# Mutational analysis of a minibinder against a peptidase C39 domain-containing protein

The starting design was a 63-residue, three-helix minibinder modelled against a peptidase C39 domain-containing protein from unclassified Candidatus Peregrinibacteria. All structures and binding effects were computed, and none was measured.

Target sequence: MDRLPVRSSAQTENWLCGPMGLKMVMQYLGKRSHERKIARLARATQEYGTTGEGLIFAAKQYGFHEAHIRDHSTIDDIRTFIHNRRMPVIVDYWSGDDGHYSVVTGIDDEDDENIHFQDPALGHECSWPINDFLRNWFDFETPYLVNKEDIILQRMIVLQNHITQTRTDIQKTLS

Starting binder: MTRAERILALAGGRLESEEEVRRFAIRLFREVFGDPFPDDLYEARLETFVDGLIAAWDRRARQ

The predicted pose of the binder on its target:
Amino acid sequence: MDRLPVRSSAQTENWLCGPMGLKMVMQYLGKRSHERKIARLARATQEYGTTGEGLIFAAKQYGFHEAHIRDHSTIDDIRTFIHNRRMPVIVDYWSGDDGHYSVVTGIDDEDDENIHFQDPALGHECSWPINDFLRNWFDFETPYLVNKEDIILQRMIVLQNHITQTRTDIQKTLS
Amino acid sequence: MTRAERILALAGGRLESEEEVRRFAIRLFREVFGDPFPDDLYEARLETFVDGLIAAWDRRARQ
């Protein structure tokens, strides 16, 4: 299974997984950026990490005006972005006992196989069984656990929703 | 502090066993998620959340 060539990078602090994930996607898209500047723009903090809205704001400051949050996403949505659009996405998920961001770089065709990440906490690629990822594909807003809208359910963050669609699929003839 | 550690702090240190942590985590998760949606992942998410809180509680108990 082909993986998108996202260059690995390690977060410099344990609360910077969002900014580093954004840096990796922007680098794949040809935009130079720096983890600490992204963190400042996104208003990341040591206590609460980085909100999805913060990442969207930072991405837009770098010119990604289509950047947006997609809640209630599906595994097939990830496949569309990775396979059809060749666009890495950032996922927000529960990793053991904490929320985490990683960059999806690949996903296998069968649901009993794997999803593949550049994980900023590891500084290298890793893979999860798709079903294990899916059961962990939730997080909580900060400050958290006040009410139901504090739930983040199956969130991915998309920098570019690039759709070039014709009946001839001019973009597809290049793949 | 991890998010699980922050969530455990909501109980104010009154949890004295894994079973008490489990009951607290289940109650809190259901209160926040509300009634289950027609979604076959609800119980799996609950189990993952509960396991995370128990692991975090075990670490605090050993400190």

Binder T2, R3 and A4 sat against target W94, D97 and D98, and binder R3 and R59 formed salt bridges with target D139 and D97, respectively. Binder I7, V32 and F33 covered target L145 and I151, while R45, T48 and F49 of helix 3 lay over target F138, F140 and L153. Mutations always refer to the binder, and the parent is the best design preceding each trial.

## Trial 1

In the presence of A4E and F33M, predicted binding was greatly diminished. No reliable binding mode emerged. A4 had been tucked against target W94 and D97, where glutamate would plausibly add crowding and charge repulsion. F33M also removed an aromatic ring from target I151.

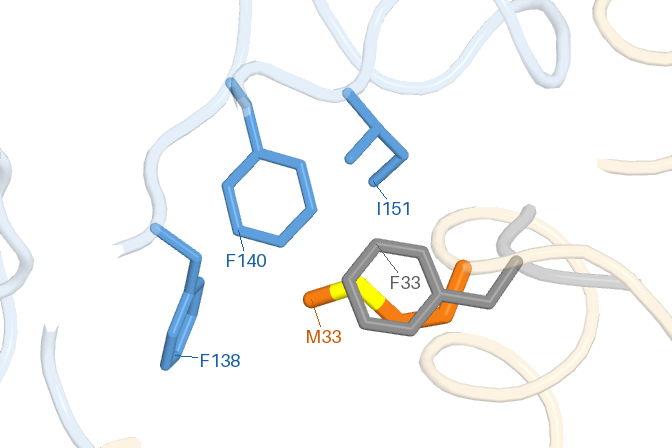
F33M overlaid on the parent's pose near target F138, F140 and I151, with the old side chain gray, the new one orange and target residues blue. Each close-up shows one of several predicted models, with close polar atoms joined by dashes; only those that persist from model to model count as bonds in the text.

## Trial 2

The I7A/R45L variant was predicted to bind much more weakly than the parent. In helix 1, A7 only grazed target L145. In helix 3, L45 still met target F138 but lacked arginine's contact with L153 and hydrogen bond to Q154, suggesting that leucine reached too little of this patch.

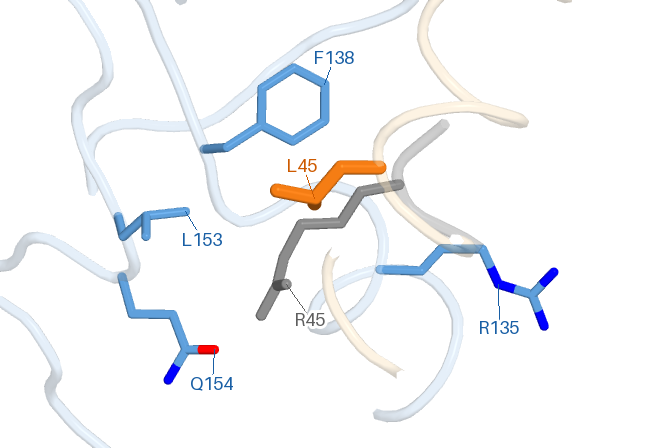
R45L with target R135, F138, L153 and Q154.

## Trial 3

The computed effect of L28Y and F49P on affinity was strongly detrimental. The complex could not be modelled reliably. L28 had been peripheral, whereas F49 had rested on target F140; proline removed that ring and probably disrupted helix 3.

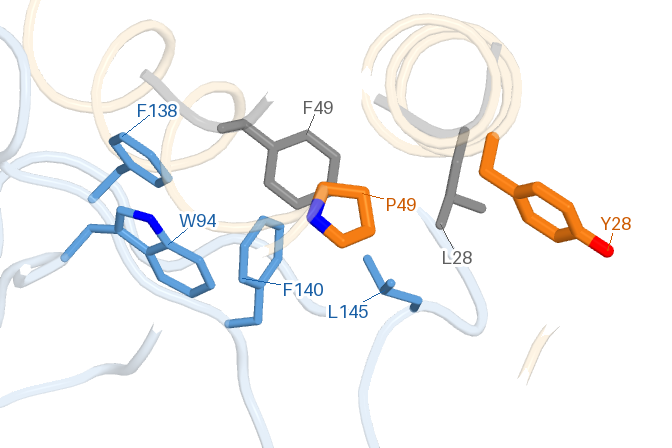
L28Y and F49P overlaid on the parent's pose near target W94, F138, F140 and L145.

## Trial 4

For this binder, F49Y with G52A hindered modelled binding. Y49 stayed on target F140, and A52 pressed against W94 and D97, where glycine had made little contact. The contacts left the decline unexplained, although the added hydroxyl or methyl may have fitted poorly.

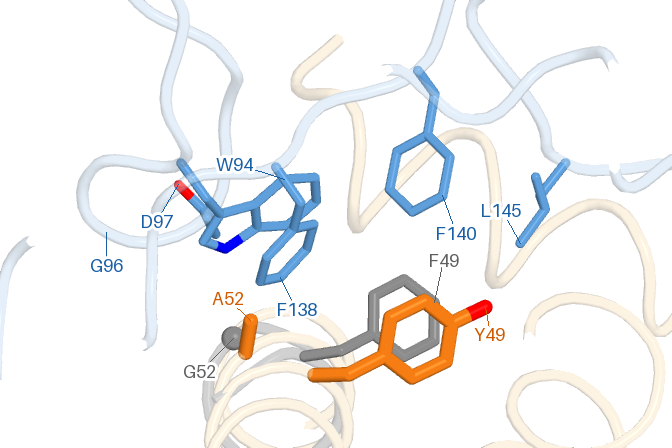
F49Y and G52A with target W94, D97, F138 and F140.

## Trial 5

There was reason to expect that A4H and E31W made binding much weaker. No dependable pose was found. E31 had only brushed target K148, but A4 had shared a backbone hydrogen bond with target D97. Like glutamate, histidine may have been too large for that close approach.

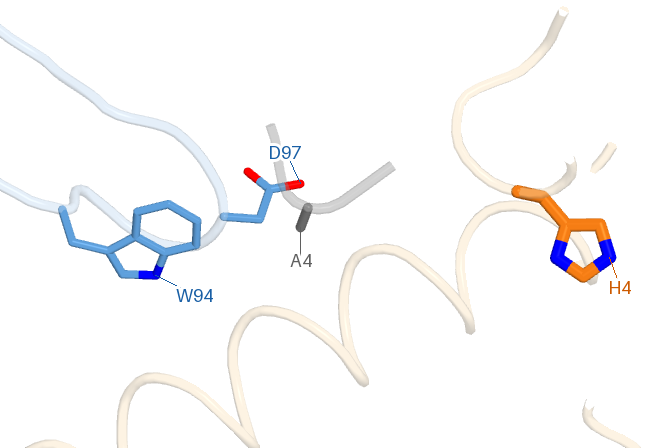
A4H overlaid on the parent's pose beside target W94 and D97.

## Trial 6

With A44V and R45G, predicted binding was diminished. The binder adopted a different pose, and V44 lost alanine's contact with target R135. G45 gave up arginine's interactions with target F138, L153 and Q154, which may have loosened helix 3.

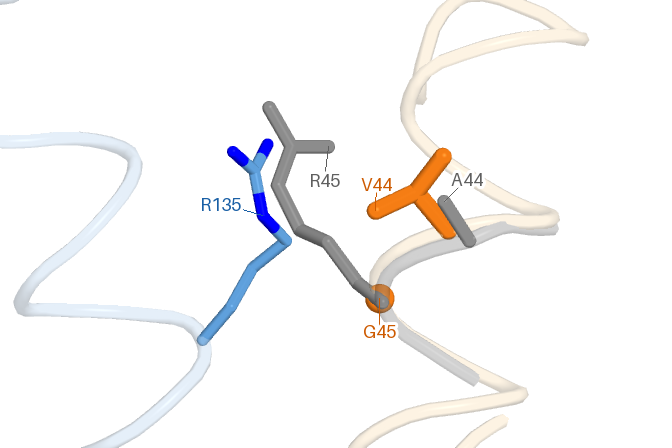
R45G and A44V near target R135, with the parent overlaid on the new pose.

## Trial 7

The R3F/R6M/V32F/L41R variant was expected to bind far more weakly than the parent. It had no credible placement. The mutations removed R3's salt bridge to target D139, eliminated R6's hydrogen bond to target E47, added bulk beside L145 and put charge against L134. Their effects could not be separated.

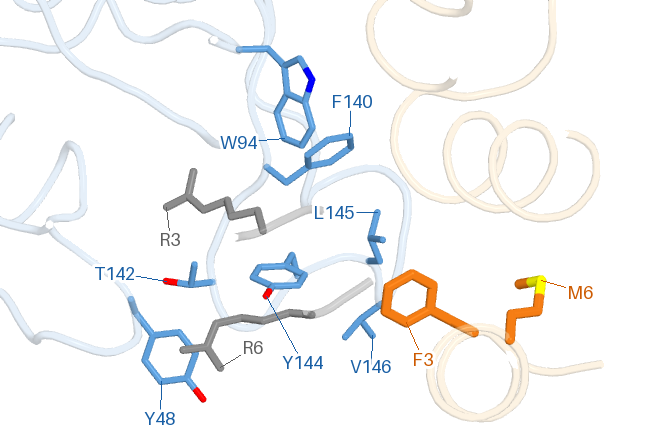
R3F and R6M overlaid on the parent's pose near target W94, F140, T142 and L145.

## Trial 8

The predicted effect of I7V, L10I, R45Q and F49L was detrimental. V7 and I10 both contacted target L145, and L49 met F138 and F140. Q45 kept the hydrogen bond to target Q154 and added one to the L134 backbone, but left L153. Binder F33 moved from target I151 to L153. These exchanges offered no clear explanation.

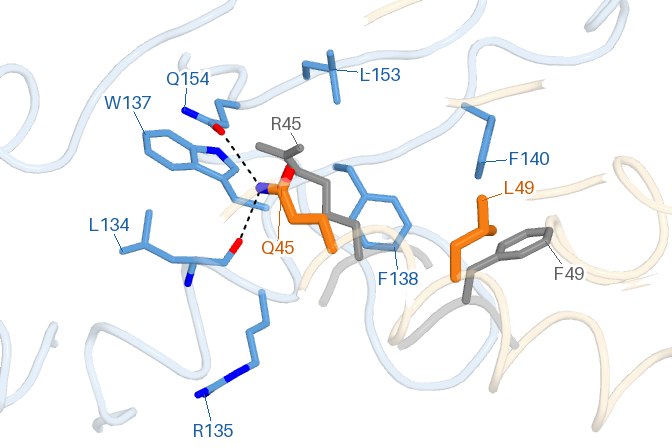
R45Q and F49L with target L134, F138, F140, L153 and Q154.

## Trial 9

Together, M1S, I7N, V32M and A44D severely hindered modelled binding. No trustworthy complex resulted. M1 had lacked stable contacts, and A44 had touched target R135. I7 and V32 had both covered target L145, so polar asparagine or longer methionine may have disturbed that packing.

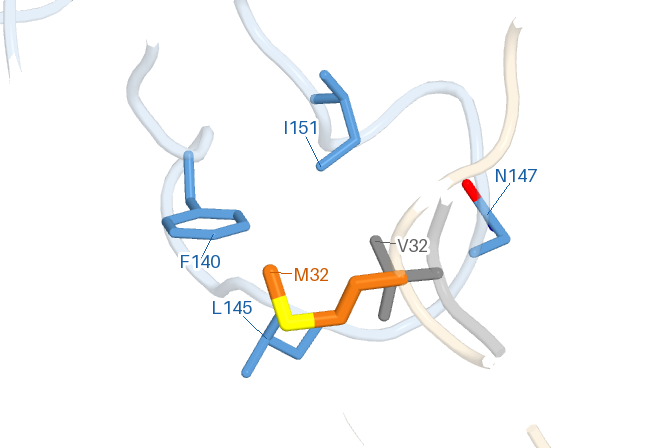
V32M overlaid on the parent's pose near target F140, L145 and I151.

## Trial 10

R3F and R6K were expected to make binding neither stronger nor weaker. F3 lost the salt bridge to target D139 but lay against W94, F140, P143 and L145, so nonpolar contact may have compensated. K6 preserved the hydrogen bond to the target E47 backbone. R3F alone was therefore unlikely to explain trial 7.

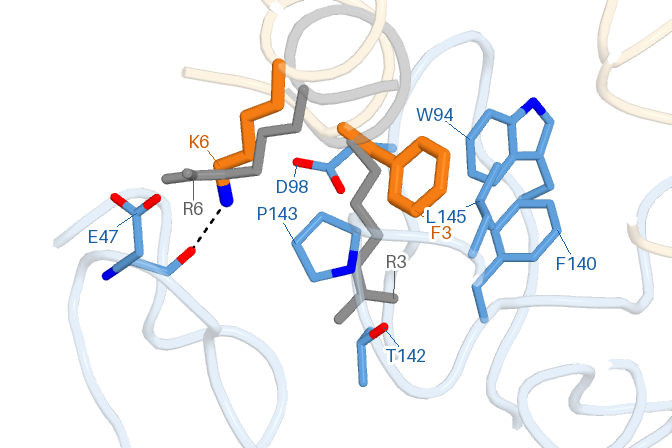
R3F and R6K with target E47, W94, F140, P143 and L145.

## Trial 11

In the presence of R6Y, F33Y, L41S and F49W, predicted binding fell sharply. The pose was uncertain. Larger rings replaced those on target I151 and F140, serine replaced the leucine on L134, and tyrosine replaced the arginine bonded to E47. Crowding and lost nonpolar contact were both plausible causes.

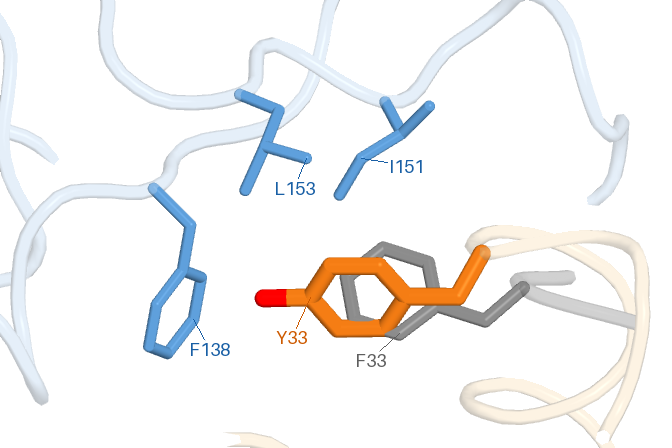
F33Y with target F138, I151 and L153.

## Trial 12

The I7A/T48A variant was predicted to bind more strongly than the parent. A7 again had little contact with target L145, but binder F49 now reached it. A48 retained contact with target F138, and its backbone gained a hydrogen bond to W94, suggesting that the smaller residue let helix 3 settle closer. I7A was evidently tolerable here, and the variant became the parent.

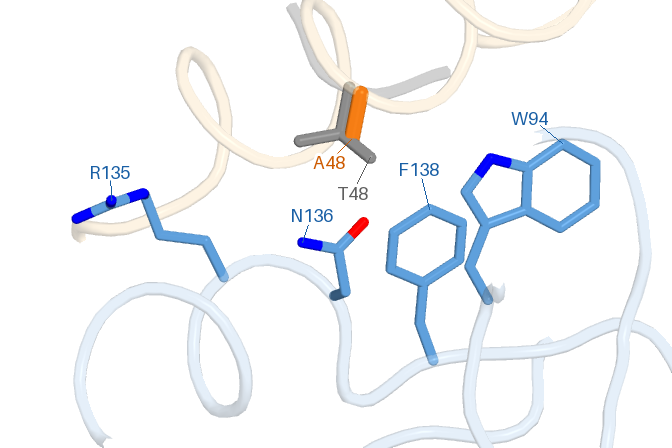
T48A with target W94, R135, N136 and F138.

## Trial 13

The computed effect of R6H, V32R, P36V and R45F was beneficial. H6 left target E47 for Y144 while keeping P143. R32 traded valine's nonpolar contacts for a hydrogen bond to the target L145 backbone. In the loop, V36 newly reached target K148 and I151, and binder D35 formed a salt bridge with K148.

F45 gave up arginine's hydrogen bonds but spread across target R135, W137, F138 and L153, a largely nonpolar patch that plausibly suited a ring. No single mutation could be credited, and all were carried forward.

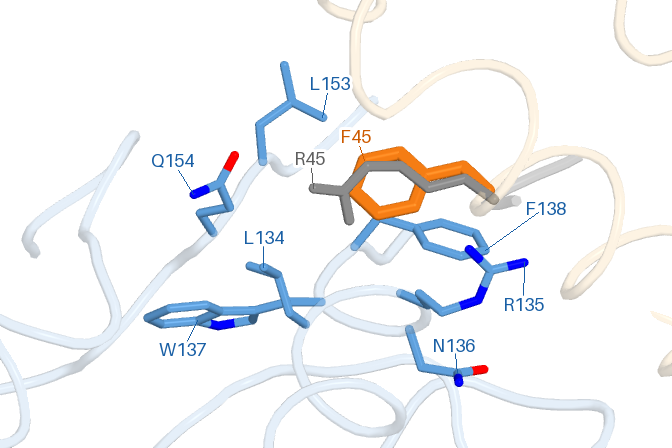
R45F with target R135, W137, F138, L153 and Q154.

## Trial 14

For this binder, L41I with A48G greatly hindered predicted binding. Position 41 was marginal before and after. G48 kept the backbone hydrogen bond to target W94 but lost contact with F138. Alanine's methyl may have mattered both for packing and for helix stability.

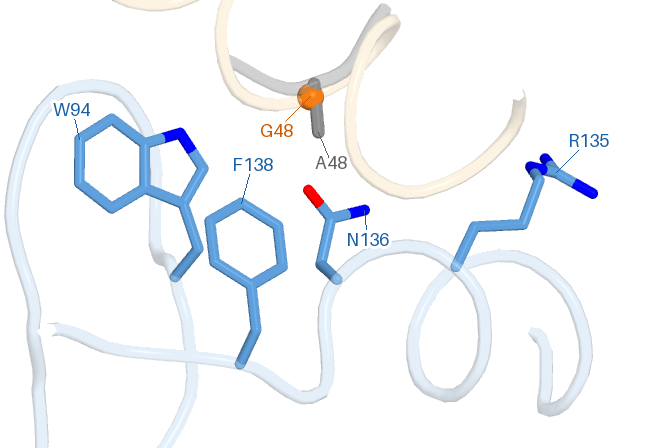
A48G with target W94, R135, N136 and F138.

## Trial 15

There was reason to expect that T2M and R32F made binding much weaker. M2 abandoned threonine's hydrogen bonds with target D97 and lay among W94, F140, P143 and L145, suggesting a displaced N-terminus. F32 lost the hydrogen bond to the target L145 backbone and gained little packing in return.

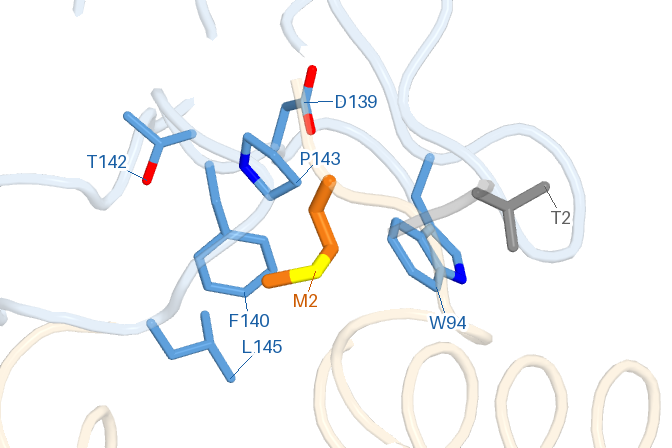
T2M near target W94, F140, P143 and L145, with the parent overlaid on the new pose.

## Trial 16

With R3K and H6R, modelled binding appeared essentially unaffected. K3 preserved most of arginine's interactions, including the salt bridge to target D139, but lost that to D98. R6 kept target P143 and lost Y144. The parent was retained.

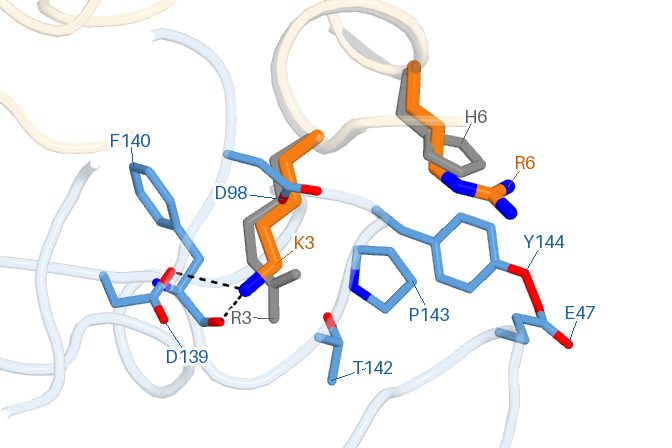
R3K and H6R with target D98, D139, P143 and Y144.

## Trial 17

The R3E/R32T/A48M/F49I variant was predicted to bind far more weakly than the parent. No convincing pose remained. Glutamate at position 3 would face target D98 and D139, probably causing repulsion. The other mutations shortened the hydrogen-bond donor near target L145, added bulk against F138 and removed the ring on F140.

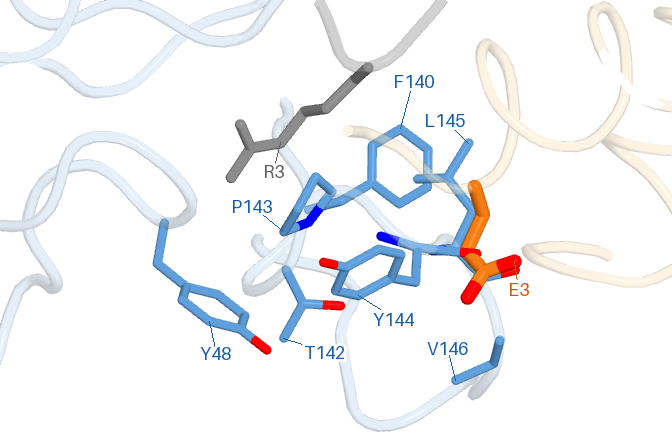
R3E overlaid on the parent's pose near target F140, T142, P143 and L145.

## Trial 18

The expected effect of R3K and F37V on affinity was beneficial. K3 behaved as in trial 16. In the loop, V37 largely vacated phenylalanine's place against target F138, I151 and L153, while binder F29 gained contact with I151 and L41 with Q154. The smaller residue may have allowed repacking, although F37V was never tested alone. Both mutations were kept.

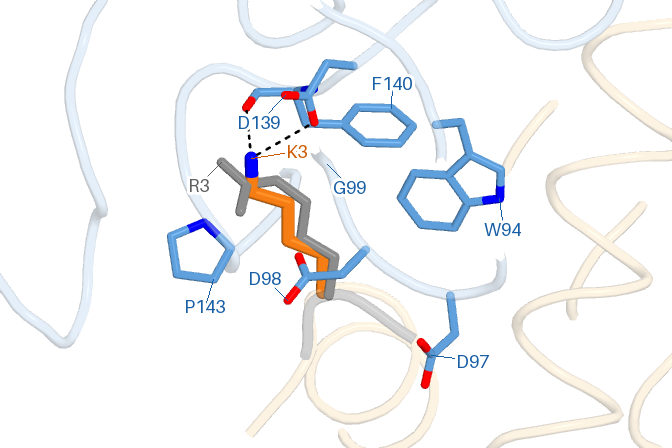
R3K with target W94, D98, D139, F140 and P143.

## Final design and target preferences

The trial 18 variant was the best overall, with a confidently modelled interface and far better predicted binding than the starting design. It carried R3K, R6H, I7A, V32R, P36V, F37V, R45F and T48A.

Final binder: MTKAEHALALAGGRLESEEEVRRFAIRLFRERFGDVVPDDLYEAFLEAFVDGLIAAWDRRARQ

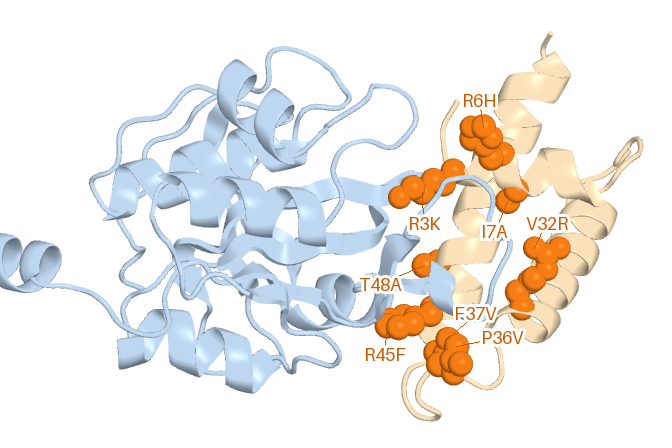
The final complex, with the target pale blue, the binder pale orange and side chains differing from the start shown as orange spheres.

At target W94 and the acidic D97, D98 and D139, the predictions favored hydrogen-bonding threonine at binder position 2, lysine or arginine at 3, and a small alanine at 4. Phenylalanine was also tolerated at 3 alongside R6K. Across the nonpolar surface of target W137, F138, F140, L145, I151 and L153, they favored phenylalanine at binder positions 33, 45 and 49, with alanine at 48. At the rim, they favored binder R32 bonding to the target L145 backbone and binder D35 pairing with target K148.

The predictions argued against glutamate at binder positions 3 and 4, added bulk at 4, glycine at 45 or 48, and replacement of F33 or F49. Because mutations were always tested in combination, these preferences remain inferences.